# Mutating a nanobody against a VOC family protein

The surface this nanobody covers is a patch of strands and flanking loops on a VOC family protein from Alphaproteobacteria. It mixes arginines, histidines and acidic residues with exposed hydrophobic side chains.

Target: MRLAHISIKVDDLEAAGEFYENVLGFRDVRSGVNRDHYSRHMTDGNIDLALIKYQEGATSLDSQVGGDGPCIHHVGFEVDDLEKWKAQIEDLGLEIISEPGVIPIKFVAPGGHIAEVAPAHHFDLEPR

Starting nanobody: EVQLVESGGGVVQPGGSLRLSCAASGFTISNTPLYWYRQAAGIERELIASIASDGAANYVDSVKGRFTISRDNSENTMYLQMNSLRAEDTGLYYCAADKNKGGYSDDDYGDMYWGQGTLVTVSS

Folding the sequences together gives this model.
């Protein structure tokens, strides 16, 4: 298991992207429109950092995380046995908020933050 | 090879109606979430309607009650019925499909097939 992914909801994709690229040395992996948000995936070679901005008027549950302002939206882990980890999440009584059959499996962690689990190598660090 | 081809765009008066079609080839749409996007000049492409594989539809507030998304799995085609059109509805309309074909969906990667767009112009 490893921490592999952090998604950050931002108000200003260009400013945030310039900071991570020009100040912290992250490089681009992939970007584009994804349902009701634009995402810019960047990496330091170890982690997939997603900068996301929801379109105006977005109504999805994901768009409402953190209210109207920016936040750390969720953290993602790569795990060795997804079905075993899914069973443990369910045994703990944690709320799974992703649709059935969707990967990553996203849930409300103890303490109230959003986390997700995915198979090994799920978070692609190479540009497409 | 996978293709999505939109049709049905055109020029219409305010208050009018249009029906857009999105014909898919190279895959079957039956287990795939499908989407309509709109892009006005100088603005980022925005999601306006979605339909899940089970038929559940979602809309942004600006089109809710006026637009209806639907699918016909036997014709491998998605539709957008647009009623009560307004000038602000003018733009390129794109259909899109999730590449993960009902098995996987990666919320953070934006991996979708895109159509070429069909132009809708609402003018008085």
């Amino acid at each position: 298991m490893r921490l592999a992914h952090i998604s950050i909801k931002v108000d200003d994709l260009e400013a945030a992207g310039e900071f991570y690229e020009n100040v912290l040395g992250f490089r681009d992996v992939r970007s584009g429109v994804n349902r009701d948000h634009y995402s810019r995936h960047m990496t330091d070679g170890n982690i997939d950092l997603a900068l996301i901005k929801y379109q105006e008027g977005a109504t999805s549950l994901d768009s409402q995380v953190g209210g109207d302002g920016p936040c750390i939206h969720h953290v993602g882990f790569e795990v060795d046995d997804l079905e075993k980890w899914k069973a443990q999440i369910e045994d703990l009584g944690l709320e799974i908020i992703s649709e059935p059959g969707v990967i990553p499996i996203k849930f409300v962690a103890p303490g109230g933050h959003i986390a997700e689990v995915a198979p090994a190598h799920h978070f692609d660090l190479e540009p497409r | 090879e996978v293709q999505l081809v939109e049709s049905g765009g055109g020029v219409v008066q305010p208050g009018g109606s249009l029906r857009l079609s999105c014909a898919a080839s190279g895959f079957t749409i039956s287990n795939t979430p499908l989407y309509w996007y709109r892009q006005a000049a100088g603005i980022e492409r925005e999601l306006i309607a979605s339909i899940a594989s089970d038929g559940a539809a979602n809309y942004v507030d600006s089109v809710k009650g006026r637009f209806t998304i639907s699918r016909d799995n036997s014709e491998n085609t998605m539709y957008l019925q647009m009623n009560s059109l307004r000038a602000e509805d003018t733009g390129l309309y794109y259909c899109a499909a999730d590449k993960n074909k009902g098995g996987y969906s990666d919320d953070d990667y934006g991996d979708m097939y895109w159509g070429q767009g069909t132009l809708v112009t609402v003018s008085s």

Structures and binding effects here are all predicted by computer, not measured. Numbering runs sequentially along each chain rather than by an antibody scheme. Each step mutates the reference, the best nanobody so far, and is compared with it.

## p.Asp106Ser + p.Asp107Ser + p.Gly110Thr

What do small hydroxyl side chains do in the binder's CDR3 loop? Asp106 hydrogen-bonds to target His122, Asp107 pairs with target Arg35 and Lys106, and Gly110 grazes the surface.

The ranking hardly moves. Ser107 bonds to target Ile103's backbone and Thr110 meets target Arg30 and Arg128, perhaps offsetting the lost salt bridges.

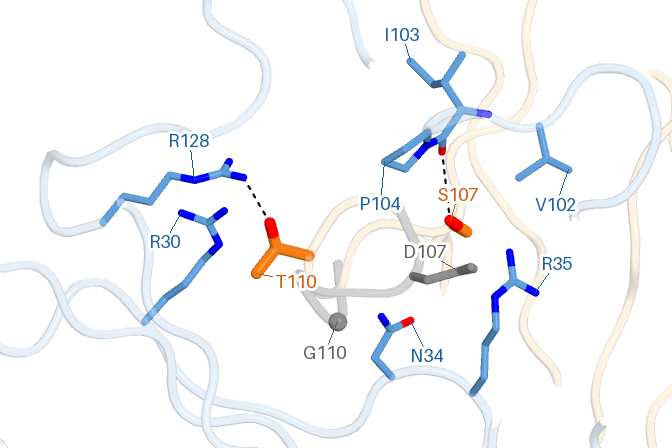
p.Asp107Ser + p.Gly110Thr, with old side chains gray, new ones orange, and target residues, including Arg30, Arg35 and Ile103, blue. Dashes in these pictures mark polar contacts in a single prediction; the text goes by what most predictions agree on, which may be fewer bonds.

## p.Asn31Gly + p.Ala56Lys + p.Asn100Tyr

Do Asn31, Ala56 and Asn100, one in each CDR, matter without lasting target contacts?

Predicted binding stays level, probably because their replacements also stay off the target.

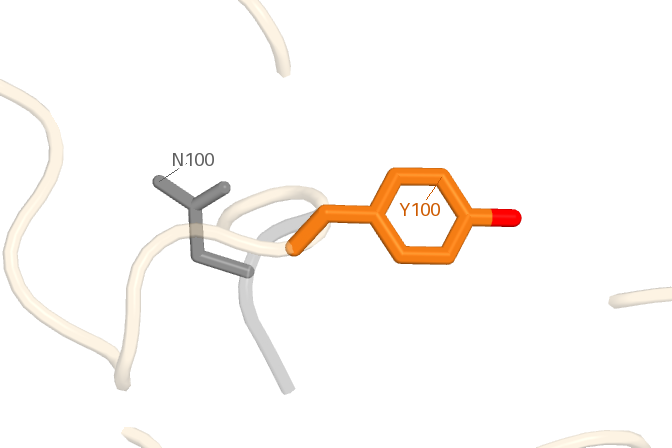
p.Asn100Tyr, with no target residue nearby.

## p.Asp106His + p.Tyr109Lys + p.Asp111Trp

What if Asp106 changes along with two CDR3 neighbours? Tyr109 nestles among target Arg30, His41, Asp48, His122 and Phe123, while Asp111 pairs with target Arg30 and Arg128.

The predicted loss is large, and the binder cannot be placed reliably. Removing both aromatic packing and salt bridges may be responsible.

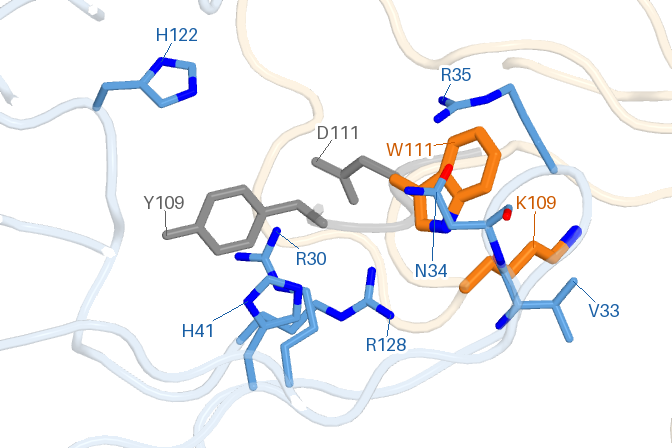
p.Tyr109Lys + p.Asp111Trp overlaid on the earlier pose, near target Arg30, His41 and Arg128.

## p.Gly103Arg + p.Ser105Pro + p.Asp111Asn

How does a stiffer, more positive CDR3 fare? Gly103 and Ser105 brush the target's Gly101–Pro104 loop, and Asp111 holds its two target arginines.

This variant ranks lower, with an uncertain pose. Proline may distort the backbone, and asparagine cannot form salt bridges.

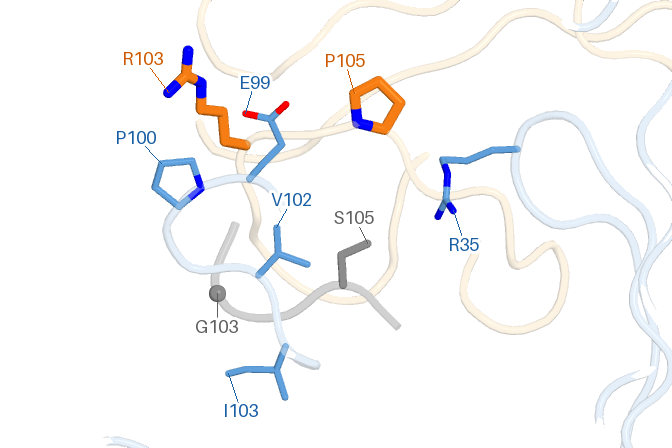
p.Gly103Arg + p.Ser105Pro overlaid on the earlier pose, near target Glu99, Val102 and Ile103.

## p.Tyr104Arg + p.Ser105Arg + p.Asp108Arg

What do three arginines do in CDR3? Tyr104 rests on target Ile103, Ser105 skims it, and Asp108 hydrogen-bonds to target His41 and His74.

The modelled interaction gets weaker, leaving no dependable structure. So much positive charge may suit an arginine-bearing site poorly.

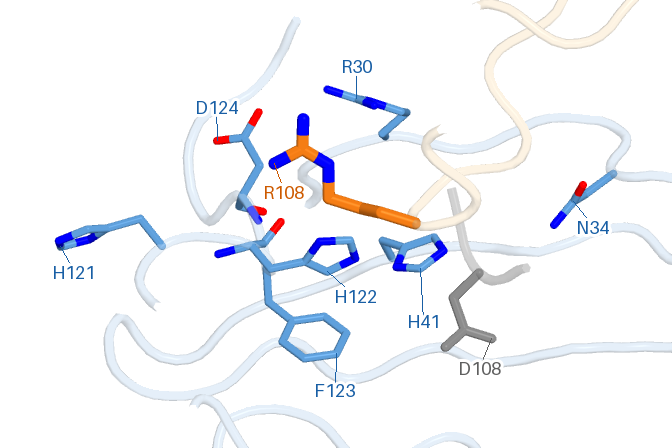
p.Asp108Arg overlaid on the earlier pose, near target Arg30, His41 and His122.

## p.Ala52Lys

Can a lysine reach the target from CDR2, where Ala52 makes no stable contact?

The prediction is essentially unchanged. Lys52 only grazes target Glu99, while the pose shifts and binder Asp107 loses its salt bridge to target Arg35.

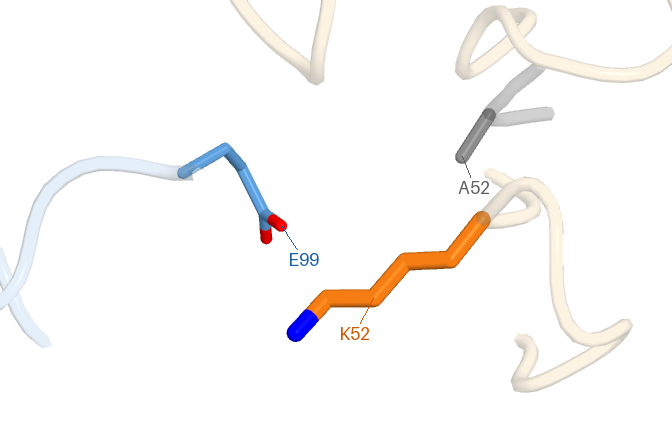
p.Ala52Lys beside target Glu99.

## p.Tyr59Thr + p.Tyr104Phe + p.Asp107Phe

What happens when the aromatics are redistributed? CDR2's Tyr59 lightly touches target Thr59, Tyr104 leans on target Ile103, and Asp107 bridges target Arg35 and Lys106.

The design ranks far lower. Without a trustworthy pose, contacts cannot say which mutation is responsible.

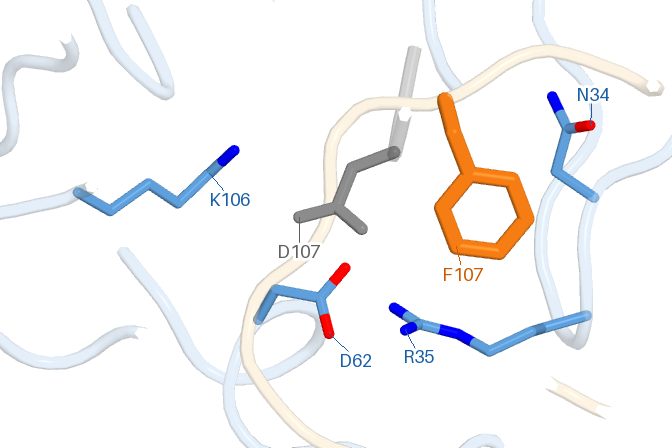
p.Asp107Phe near target Arg35, Asp62 and Lys106.

## p.Asp107Trp

How does tryptophan alone compare? Asp107 has two salt bridges but also sits near a like charge, target Asp62.

It is predicted to bind better and becomes the reference. Trp107 lies against target Arg35, Glu99 and Val102, and the backbones of binder Trp107 and Ser105 bond to target Ile103 and Gly101, respectively. Broad packing and backbone pairing seem to outweigh the salt bridges.

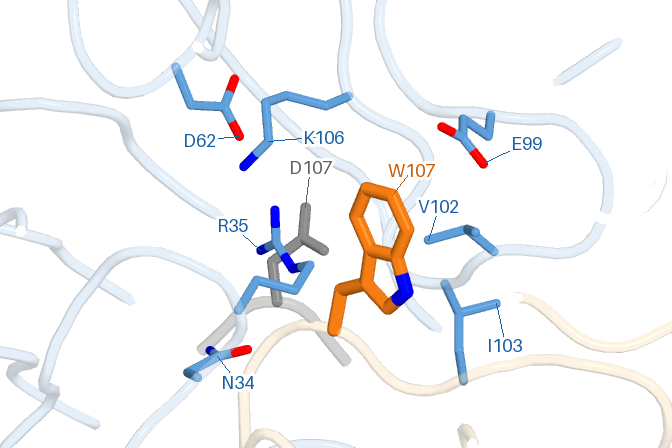
p.Asp107Trp among target Arg35, Glu99, Val102 and Ile103.

## p.Asp106Ala + p.Asp108Gln + p.Tyr109Asn

What about the tryptophan's neighbours? Asp106 now brushes the target, Asp108 bonds to target Asn34, His41 and His122, and Tyr109 presses against target Arg30, His41 and Phe123.

A large predicted loss follows, with no reliable placement. Losing the Tyr109 ring is a plausible but unisolated cause.

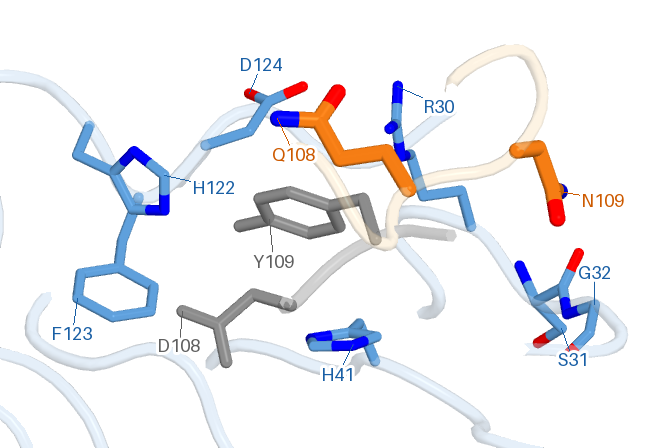
p.Asp108Gln + p.Tyr109Asn overlaid on the earlier pose, near target Arg30, His41 and Phe123.

## p.Ser105Met

Does the side chain matter at Ser105, whose backbone pairs with target Gly101 and Ile103?

Methionine ranks about the same. It keeps both bonds and adds packing against target Gly101 and Val102, while binder Tyr104 leaves that glycine. The backbone may count most here.

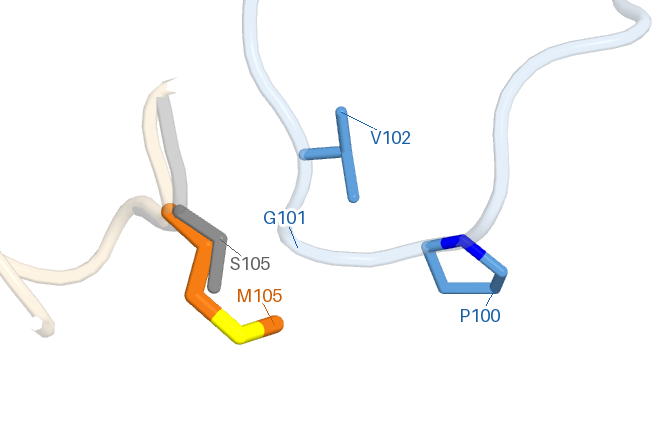
p.Ser105Met beside target Pro100, Gly101 and Val102.

## p.Tyr109Glu

Would an acid suit the place where Tyr109 meets target Arg30, His41 and Phe123?

It is predicted to bind worse. The pose shifts, Glu109 settles along target Gly32–Asn34, and binder Asp108 loses two backbone hydrogen bonds. The ring likely helps seat this stretch.

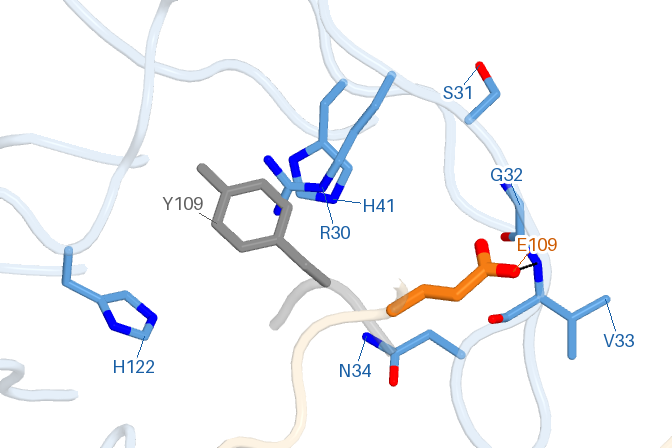
p.Tyr109Glu near target Arg30, Gly32 and His41.

## p.Tyr104Asn

Can a small amide stand in for Tyr104, which now touches target Leu82, Gly101 and Ile103 and bonds to target Glu83?

The result is a predicted loss. Asn104 merely skims target Val102 in a shifted pose, and binder Ser105 loses its backbone pairing, suggesting that tyrosine braces the loop.

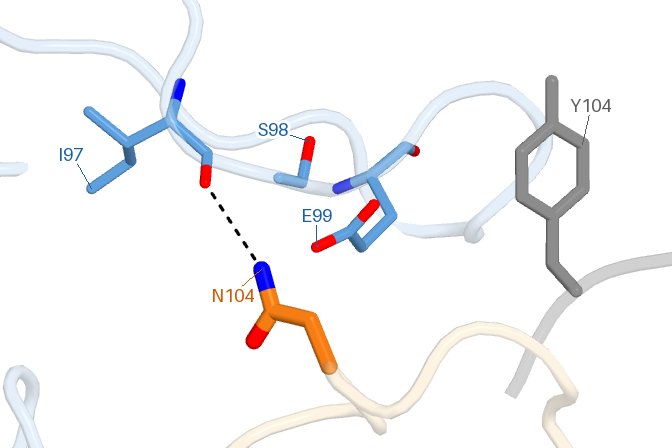
p.Tyr104Asn near target Ile97, Ser98 and Glu99, with the old binder overlaid on the new pose.

## p.Asn31Gly + p.Asp106Asn + p.Trp107Asp

What if aspartate returns to 107, with two peripheral mutations? Trp107 covers target Arg35, Glu99 and Val102, whereas Asn31 and Asp106 touch little or nothing.

The variant ranks lower. Asp107 regains a salt bridge to target Arg35 but packs only against target Val102, consistent with tryptophan's breadth being useful.

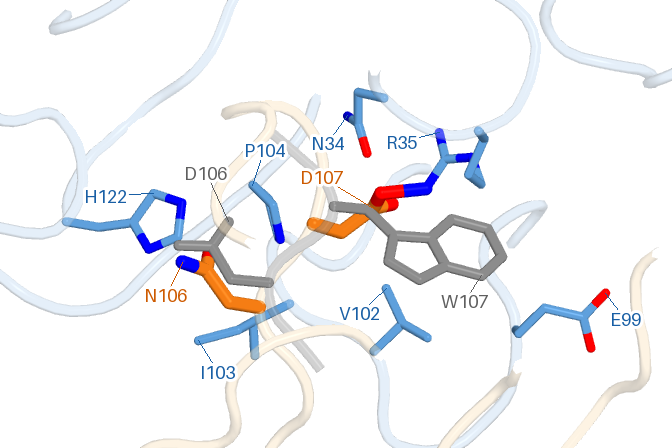
p.Asp106Asn + p.Trp107Asp near target Arg35, Val102 and His122.

## p.Ala56Ser + p.Lys101Glu + p.Asp108Thr

What does rearranging charge do? Ala56 and CDR3's Lys101 have no steady partners, while Asp108 makes its hydrogen bonds close to the target's acidic Glu116.

The modelled interaction gets much stronger, and all three mutations enter the reference. Thr108 keeps the bonds to target Asn34, His41 and His122 and packs against target His122 and Phe123. Relief of charge repulsion is a likely contributor, though no variant isolates it.

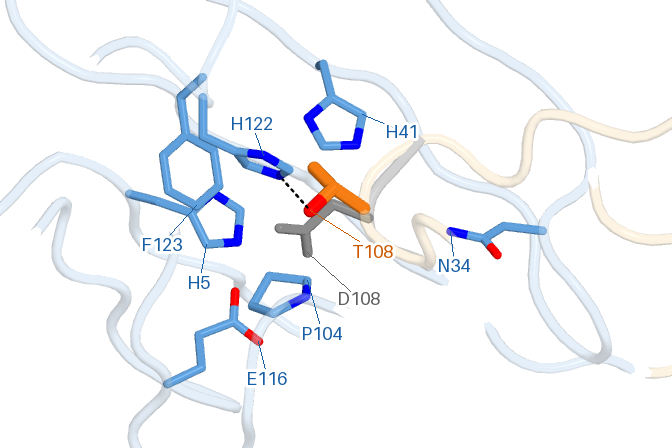
p.Asp108Thr among target His41, Glu116, His122 and Phe123.

## p.Tyr104Phe

Does the hydroxyl matter when Tyr104 rests on target Gly101 and Ile103?

Phenylalanine is predicted to bind far worse. The pose shifts, Phe104 finds no lasting contact, and binder Ser105's backbone pairing disappears. The reference's contacts do not explain such dependence on the hydroxyl.

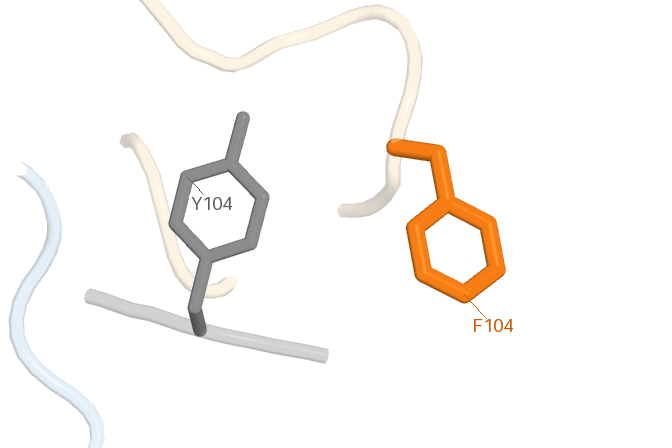
p.Tyr104Phe, with the old binder overlaid on the new pose and no target residue nearby.

## p.Asn100Ile

What does a hydrophobic residue do at CDR3's Asn100, which lacks a target partner?

Predicted binding holds steady, presumably because Ile100 also stays clear of the interface.

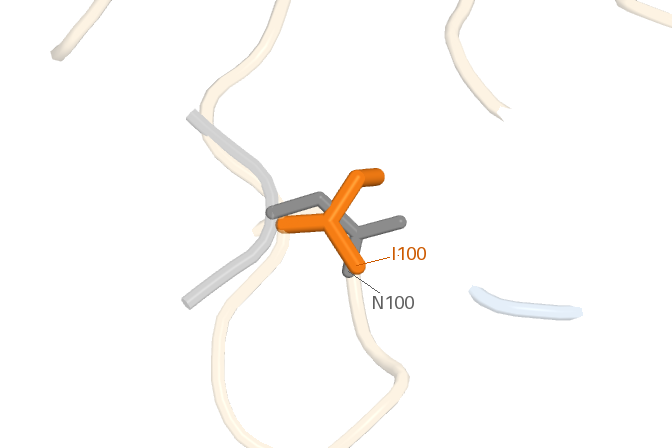
p.Asn100Ile, with no target residue in range.

## p.Ser105Asp + p.Asp106Leu + p.Thr108Ala

How does CDR3 respond to changes on both sides of Trp107? Ser105 pairs with target Gly101 and Ile103, Asp106 grazes target His122, and Thr108 bonds to that histidine.

The modelled interaction gets much weaker. In a shifted pose, Leu106 meets target His121, Asp105 and Ala108 disengage, and Trp107 loses several contacts. The loop's contacts probably depend on one another.

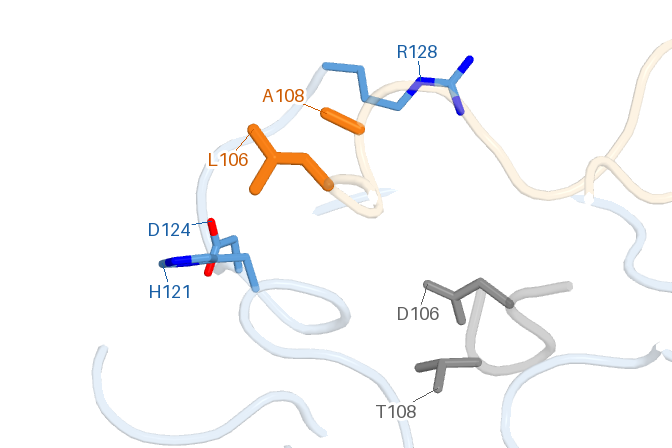
p.Asp106Leu + p.Thr108Ala near target His121, Asp124 and Arg128, with the old binder overlaid on the new pose.

## p.Ala56Ser + p.Lys101Glu + p.Asp107Trp + p.Asp108Thr

The best design carries these four mutations. It ranks far higher than the start, with a confidently predicted interface.

Final nanobody: EVQLVESGGGVVQPGGSLRLSCAASGFTISNTPLYWYRQAAGIERELIASIASDGSANYVDSVKGRFTISRDNSENTMYLQMNSLRAEDTGLYYCAADKNEGGYSDWTYGDMYWGQGTLVTVSS

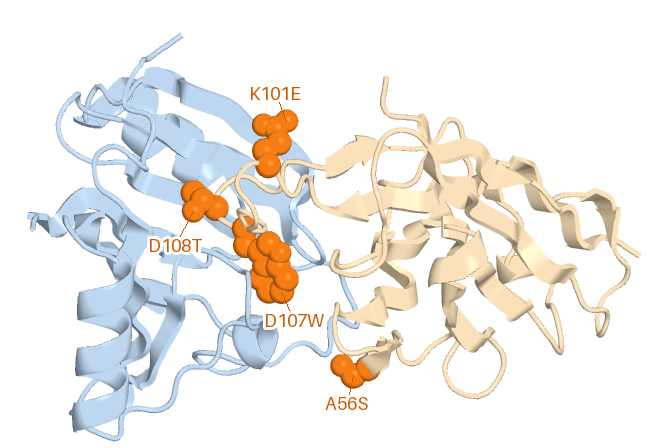
The final complex, with the target pale blue, the binder pale orange and mutated side chains as orange spheres.

## What this target wants

The predictions favor a CDR3 that combines aromatic packing with backbone hydrogen bonds. Tyr104 and Ser105 engage the target's Gly101–Ile103 loop, with methionine tolerated at 105. Trp107 spreads over target Arg35, Glu99 and Val102, and a small, neutral hydrogen-bonding residue, Thr108, appears to suit target His122 and Phe123. Tyr109's ring and Asp111's charge both meet target Arg30. Outside CDR3, binder Tyr35, Tyr37 and Leu47 pack around target Arg35, though no step tests them.

The predictions argue against replacing Tyr104, even with phenylalanine, or trading Tyr109 for a charged or small polar residue. Combinations that add arginine or lysine to CDR3 also rank lower, while steps confined to residues off the interface change little.